# Side-Chain Swaps in a Nanobody Against a Cysteine Hydrolase

The target was a cysteine hydrolase from Pseudomonadota.

Target sequence: MHTSRLSEKFLAEVRARRGAAGFPLVPGETALAVIDMQNVFVAPGAPMEVAAARGIVPNINRLAQALRQAGGKVIWVYTTLAQAGSERDWVYLSDFVRPERRETIRASLRPGHEMHALWSELDIGENDLTCEKDRFSPFSPGASNLDETLRRAGISHLVVAGTLTDVCCECTVRDAMMLNYHVTAVEDANAAGSDEDHLRGLTTIARLFADITTTDTLIGGLRRQDA

Starting nanobody, numbered sequentially along the chain: QVQLVESGGGLVQAGDSLRVSCAGSGFFKSLLSMGWFRQAPGKEREFVASISRKGKTNYADSVRGRFTISRDNAESMMYLQMNSLKPEDTAVYYCAANFVRPNPPSSESDYHYWGQGTQVTVSS

This is the structural model for those sequences.
Amino acid sequence: MHTSRLSEKFLAEVRARRGAAGFPLVPGETALAVIDMQNVFVAPGAPMEVAAARGIVPNINRLAQALRQAGGKVIWVYTTLAQAGSERDWVYLSDFVRPERRETIRASLRPGHEMHALWSELDIGENDLTCEKDRFSPFSPGASNLDETLRRAGISHLVVAGTLTDVCCECTVRDAMMLNYHVTAVEDANAAGSDEDHLRGLTTIARLFADITTTDTLIGGLRRQDA
Amino acid sequence: QVQLVESGGGLVQAGDSLRVSCAGSGFFKSLLSMGWFRQAPGKEREFVASISRKGKTNYADSVRGRFTISRDNAESMMYLQMNSLKPEDTAVYYCAANFVRPNPPSSESDYHYWGQGTQVTVSS
């Protein structure tokens, strides 16, 4: 889990621009989206391991349980890559991945591969939703059915957790806000490749796209609203 | 990669009980759902029972009340206890699993991993 935090000066500046309060969370209209907590990113020694990812698992589990108890939804989002050369194939692999690693990454991100599966210590509920995406953001055109799924369920507020703070999580937050969702990112339930990358992602997110909170604060807020 | 190996099949008499087992290797604890399917000679493979990682079960109507599915995540095992066996239960029994369905499905298309099968023969 990352040790770097947004400065109080920065947070005070953001709050001053917005006013004192963030957007109130309505549990029945809220979904927790857990991004890319797959073995390929979480498991020790995995091809795309994020070392900090194992440290956020307890917080993700606490958030998931709290949202279920309050009447919210939990959605587990998987990256699933298209076949090489297909219509949905993605320039990320040709432009940002060394040729010798491409086959390993594609295979690791296909259904049925053990690296594609969610980390086994995640507390996945039998009534939770799942969603597959083939881009950093599930809201990219054609990347997933997440927007339709959320709207059909009456969801107007998205809580974002998972990996990577500055890639898939950030892209998800930015797109969700631009699609008129109220968005909350949980600082201690997101992970990136370094403390520096994590802070960079949070800084962008906090400026104009989402409320930033902690696991304890969000859970505390859910309990008070239900009382 | 996850590998599934069935065992415990055999020849039994109608009315007998038999337990078949499925041993898993690899990322067994990541398997959100597991199930048993069966295929009799000349017939399509059909659903028997399924179980989630947390123990929620589903059964085909033809076996409900006679068969019990169970799962031991610590030992990487799944079991099917088959009681009051009938000649029509004669089939190859297949273990199946997936990483993506937390609510245990009954459709074979939702399962990514399959064992080789174990033969159960129930004589009249």

None of these binders was made or assayed, and all structures and binding effects are predictions.

## 1. Positions 52 and 55

Swapping serine 52 to proline and glycine 55 to asparagine, both in the binder's CDR2, brought a large predicted impairment relative to the starting baseline. Ser52 had hydrogen-bonded to the target's Glu126, which Gly55 only grazed. The variant could not be placed reliably. Both swaps restrict the backbone and may have distorted the loop.

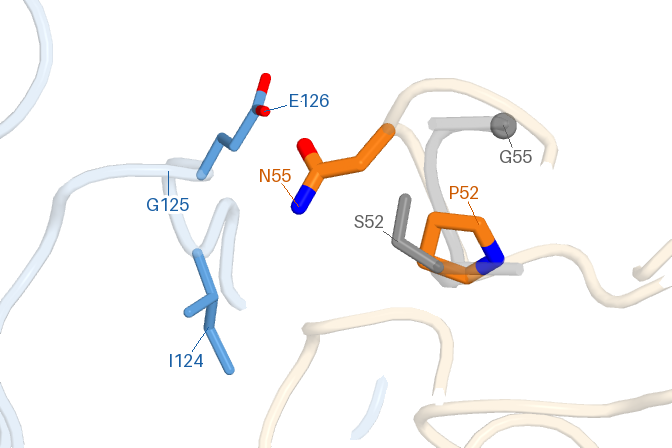
Serine 52 to proline and glycine 55 to asparagine near the target's Ile124, Gly125 and Glu126, with old side chains gray, new ones orange and target residues blue. These views use one predicted model apiece and draw its polar contacts as dashes; only those that persist from model to model count as bonds in the text.

## 2. Position 27

Once phenylalanine 27 was changed to leucine, the binder was predicted to grip far more loosely than the baseline. This CDR1 ring had rested against the target's Asn39, Glu114 and Met115. With leucine no dependable binding arrangement emerged, suggesting that the patch needed a broad, flat side chain.

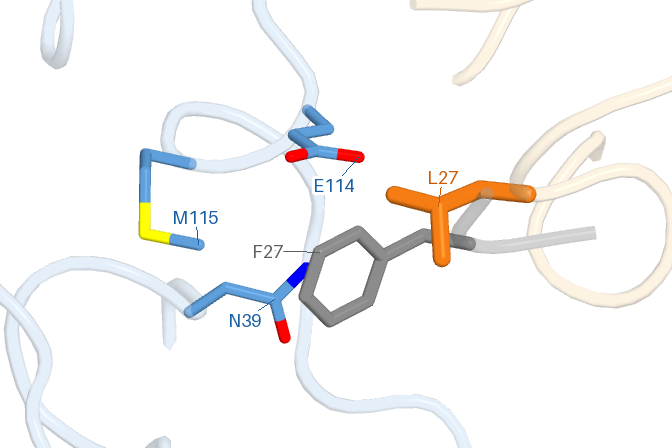
Phenylalanine 27 to leucine beside the target's Asn39, Glu114 and Met115.

## 3. Position 54

The lysine 54 to arginine variant roughly kept its predicted affinity. Arginine preserved CDR2's salt bridge to the target's Asp123 and added one to Glu126, but remained near the like-charged Arg68. Either positive side chain seemed adequate, and the baseline kept lysine.

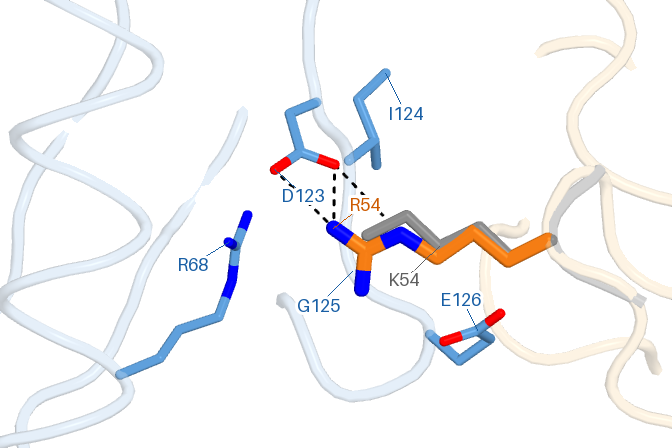
Lysine 54 to arginine among the target's Arg68, Asp123 and Glu126.

## 4. Positions 32 and 52

With leucine 32 changed to proline and serine 52 to leucine, the predicted hold loosened sharply. The binder's Leu32, in CDR1, had lain against the target's Ile124, and Ser52 had bonded to Glu126. The variant's position was too uncertain to reveal new contacts, and neither swap could be blamed alone.

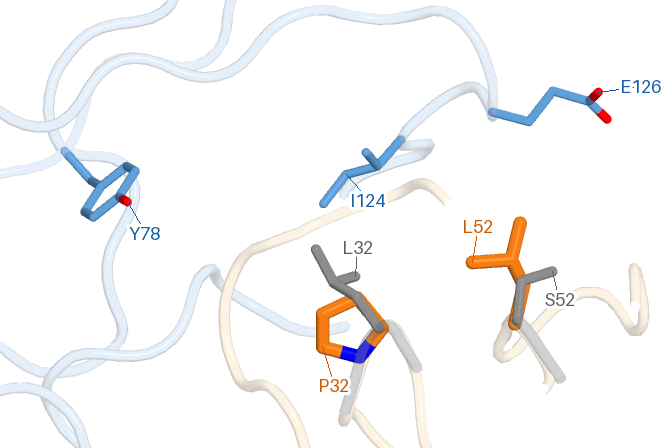
Leucine 32 to proline and serine 52 to leucine near the target's Tyr78, Ile124 and Glu126.

## 5. Position 113

Swapping tyrosine 113 to asparagine, in CDR3, produced a large predicted improvement and became the baseline. Tyrosine had leaned on the target's Gly112 and hydrogen-bonded to the backbone of Gly112 and Glu114. Asparagine kept only the Gly112 bond. However, the backbones of the binder's Val2 and Phe27 now bonded to Glu114, and Phe27 reached the target's Ala43. Removing the bulky ring probably let these neighbors settle closer.

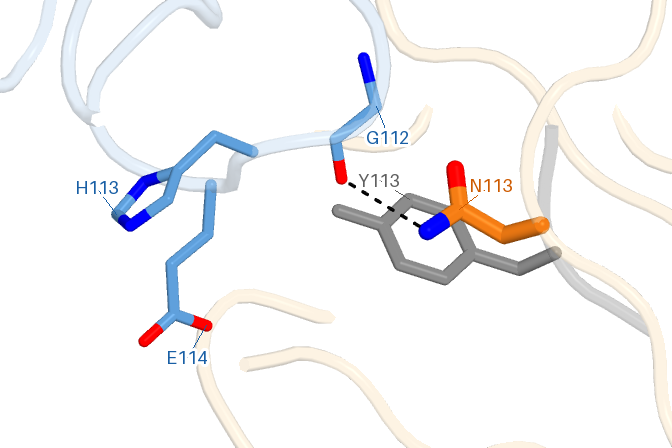
Tyrosine 113 to asparagine beside the target's Gly112, His113 and Glu114.

## 6. Position 54

Once lysine 54 was changed to tyrosine, the modelled grip was far looser than the baseline's. Tyrosine touched the target's Ile124 and Glu126 and bonded to the Ile124 backbone, but the Asp123 salt bridge was gone. Those neutral contacts apparently could not replace a positive charge on this acidic stretch.

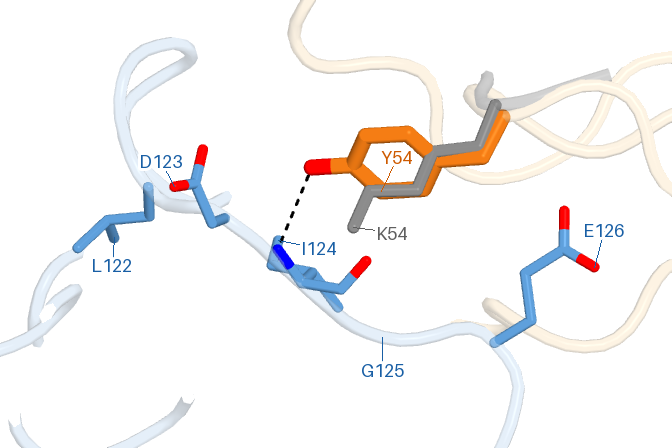
Lysine 54 to tyrosine along the target's Asp123, Ile124 and Glu126.

## 7. Positions 54 and 112

The variant combining lysine 54 to glutamate with histidine 112 to leucine lost predicted affinity. In CDR3, leucine met the target's Pro111 and Gly112 as histidine had. Glu54 had no lasting contact, and the binder's Ser52 and Lys56 also released the target's Glu126. Charge repulsion was the likelier cause, though it was not isolated.

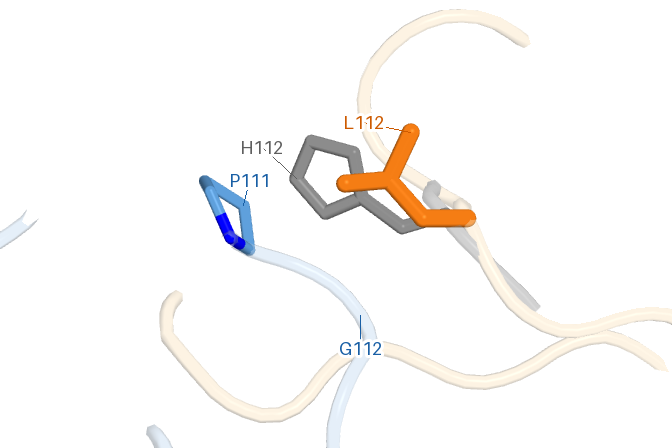
Histidine 112 to leucine beside the target's Pro111 and Gly112.

## 8. Positions 30 and 53

With serine 30 changed to methionine and arginine 53 to lysine, the predicted hold loosened. In CDR1, Ser30 had hydrogen-bonded to the target's Asn39 and the Leu118 backbone, whereas methionine merely lay against Asn39 and Ser120. In CDR2, Arg53 had bonded to the backbone of the target's Ser120 and Leu122, while lysine only brushed Ser120. Either loss could have mattered.

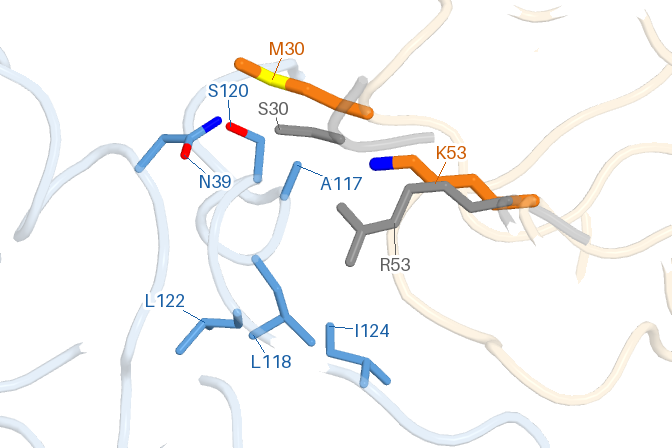
Serine 30 to methionine and arginine 53 to lysine near the target's Asn39, Leu118, Ser120 and Leu122.

## 9. Position 52

Swapping serine 52 to threonine caused a large predicted impairment. Threonine retained a hydroxyl yet lost touch with the target's Glu126, and the binder's Pro102 left the target's Ile124. New backbone bonds from the binder's Lys54 and Asn103 did not compensate. The position may have had little room for anything bigger than serine.

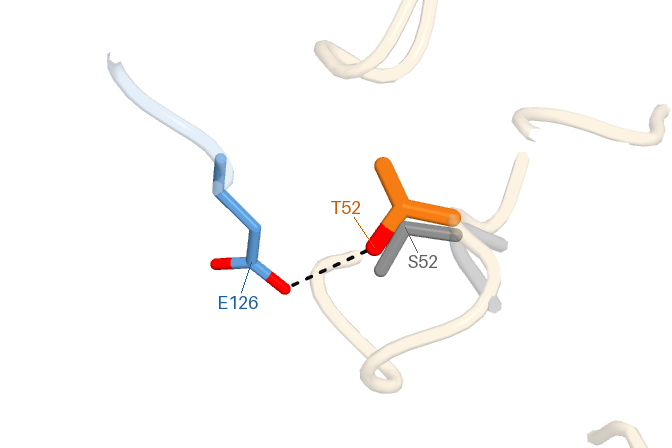
Serine 52 to threonine beside the target's Glu126.

## 10. Position 99

Once phenylalanine 99 was changed to leucine, the binder was expected to grip more loosely than the baseline. This CDR3 residue still touched the target's Gly112, His113 and Ala117, but lost its contact with Glu114 and its backbone bond to Tyr78. The binder's Val2 also released Glu114. Leucine probably filled the site less completely.

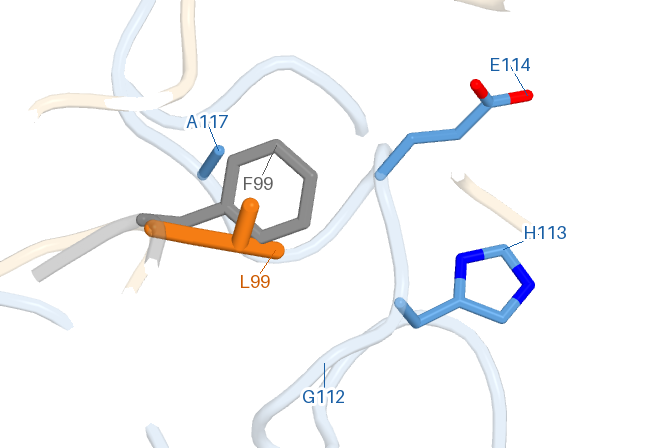
Phenylalanine 99 to leucine against the target's Gly112, His113, Glu114 and Ala117.

## 11. Positions 56 and 100

The variant combining lysine 56 to serine with valine 100 to tyrosine gained predicted affinity and became the baseline. In CDR3, valine had touched only the target's Tyr78. Tyrosine also lay against His116 and hydrogen-bonded to it and to the Gly112 backbone. In CDR2, Ser56 bonded to the target's Glu126, which lysine had simply rested against.

The binder's Lys54 gained a bond to the target's Ile124 backbone, while Ser52 lost its Glu126 bond, which was therefore apparently dispensable in this setting. The credit could not be divided between the swaps.

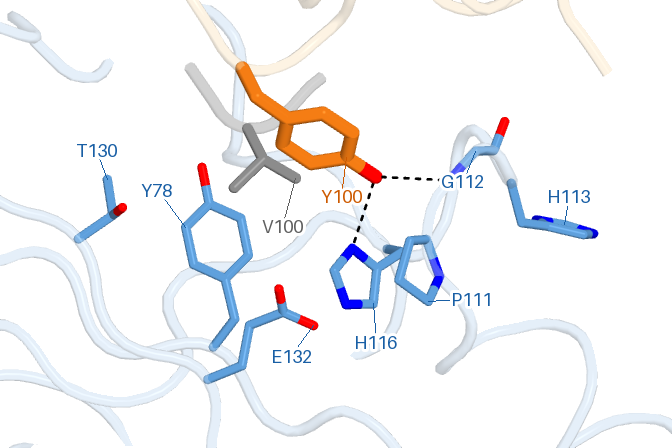
Valine 100 to tyrosine among the target's Tyr78, Gly112 and His116.

## 12. Position 100

With tyrosine 100 changed to histidine, the predicted hold loosened. Histidine kept the contacts with the target's Tyr78 and His116 and added Pro111, but lost the Gly112 backbone bond. Tyrosine's longer reach seemed to matter.

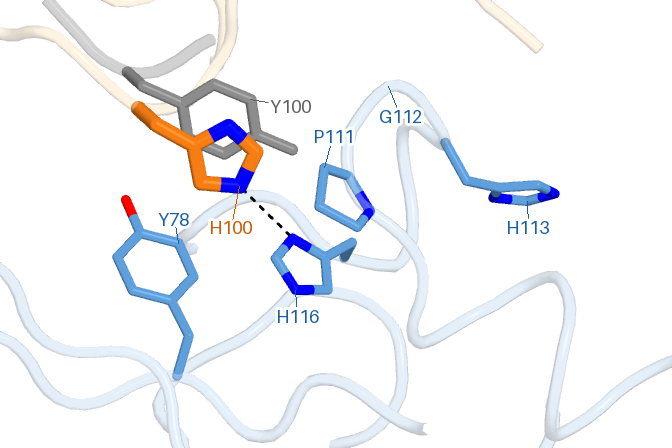
Tyrosine 100 to histidine near the target's Tyr78, Pro111, Gly112 and His116.

## 13. Position 32

Swapping leucine 32 to methionine gave a predicted impairment. Both side chains met the target's Ile124, although the binder's Lys54 lost its bond to that residue's backbone. The contacts explained little more; branched leucine may simply have fitted better than flexible methionine.

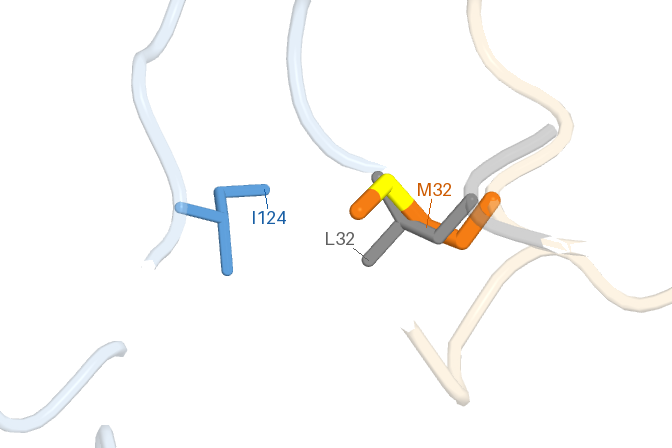
Leucine 32 to methionine against the target's Ile124.

## 14. Positions 53 and 100

Once arginine 53 was changed to asparagine and tyrosine 100 to glycine, the computed grip was far looser than the baseline's. Asn53 gave up arginine's bonds to the backbone of the target's Ser120 and Leu122. Gly100 lost tyrosine's hydrogen bonds and only skimmed the target's Tyr78 and Thr130. Two anchors had apparently gone together.

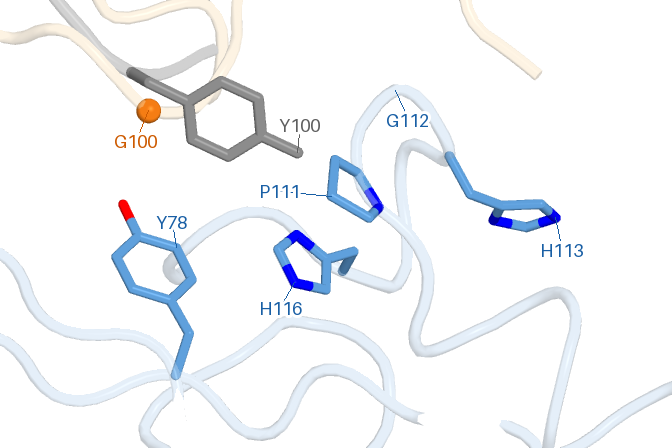
Tyrosine 100 to glycine near the target's Tyr78, Gly112 and His116.

## 15. Positions 53 and 109

The variant combining arginine 53 to asparagine with serine 109 to glycine lost predicted affinity. Position 109, in CDR3, had no lasting target contact in either form. Asn53 again fell short of the target's Ser120 and Leu122, making arginine's removal the likelier cause. With the binder's Tyr100 retained, the setback was milder than in the previous round.

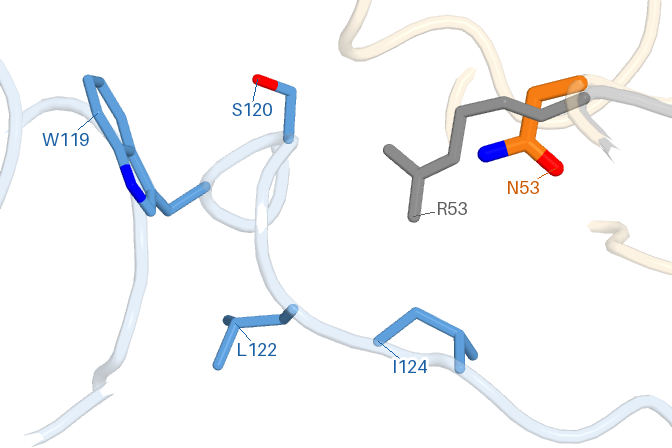
Arginine 53 to asparagine near the target's Ser120 and Leu122.

## 16. Position 27

With phenylalanine 27 changed to tyrosine, the predicted hold stayed about the same, and the baseline kept phenylalanine. Both residues lay against the target's Asn39, Ala43, Glu114 and Met115 and made a backbone bond to Glu114. Given the earlier leucine result, the ring seemed to be what counted.

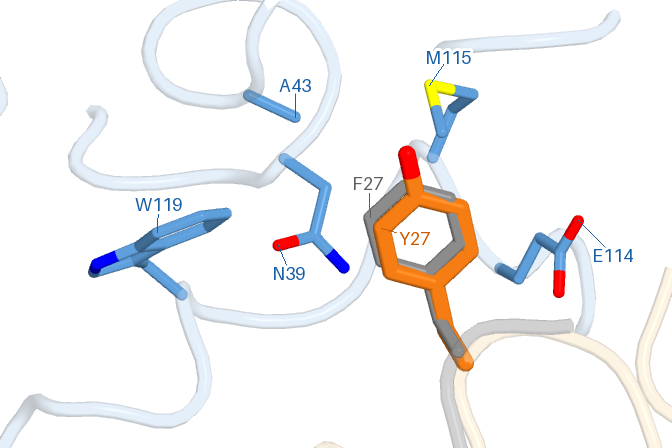
Phenylalanine 27 to tyrosine among the target's Asn39, Ala43, Glu114 and Met115.

## 17. Positions 100 and 104

Swapping tyrosine 100 to isoleucine and proline 104 to leucine brought a predicted impairment. Isoleucine touched the target's Tyr78, Pro111 and His116 but could make neither of tyrosine's hydrogen bonds. Position 104, in CDR3, had no persistent contact before or after. The lost bonds were a plausible cause, although removing proline might also have relaxed the loop.

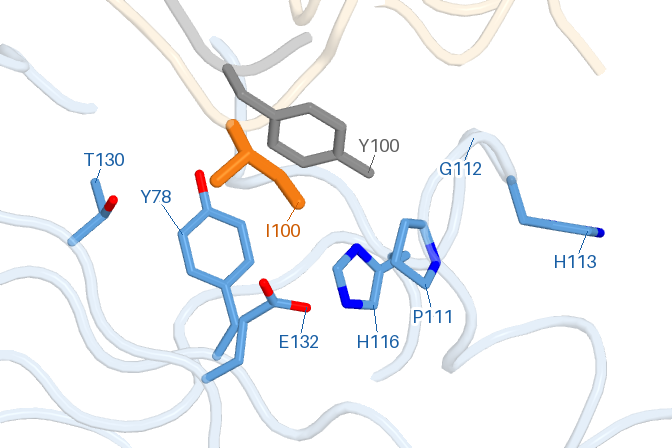
Tyrosine 100 to isoleucine near the target's Tyr78, Pro111, Gly112 and His116.

## What the predictions favored

The best design came from round 11 and carried tyrosine 113 to asparagine, lysine 56 to serine and valine 100 to tyrosine. It was predicted to bind far better than the starting nanobody, with a confidently modelled interface.

Final sequence: QVQLVESGGGLVQAGDSLRVSCAGSGFFKSLLSMGWFRQAPGKEREFVASISRKGSTNYADSVRGRFTISRDNAESMMYLQMNSLKPEDTAVYYCAANFYRPNPPSSESDYHNWGQGTQVTVSS

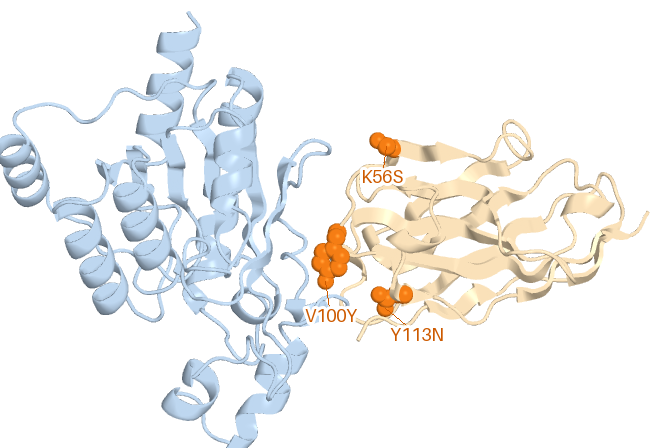
The final complex, with the target pale blue, the binder pale orange and the side chains that differ from the start as orange spheres.

Around the target's Gly112 to Ala117, the predictions favored aromatic residues on the binder: phenylalanine or tyrosine at 27, phenylalanine at 99, and tyrosine at 100 for both its ring and its hydrogen bonds. At binder position 113 they preferred compact asparagine, which seemed to let the N-terminus and CDR1 reach the target's Glu114.

Along the target's Leu118 to Glu126, they favored the binder's Ser30 and Arg53 as backbone bonding partners, a positive charge at 54 facing Asp123, and Leu32 against Ile124. Small serine suited position 52, and Ser56 bonded to Glu126, though its own benefit was never isolated.

The changes to avoid were replacing those aromatic rings with aliphatic side chains, enlarging Ser52, shortening Arg53 and removing the positive charge at 54. Even conservative swaps often weakened predicted binding, so exact shape and reach appeared to matter as much as chemical class.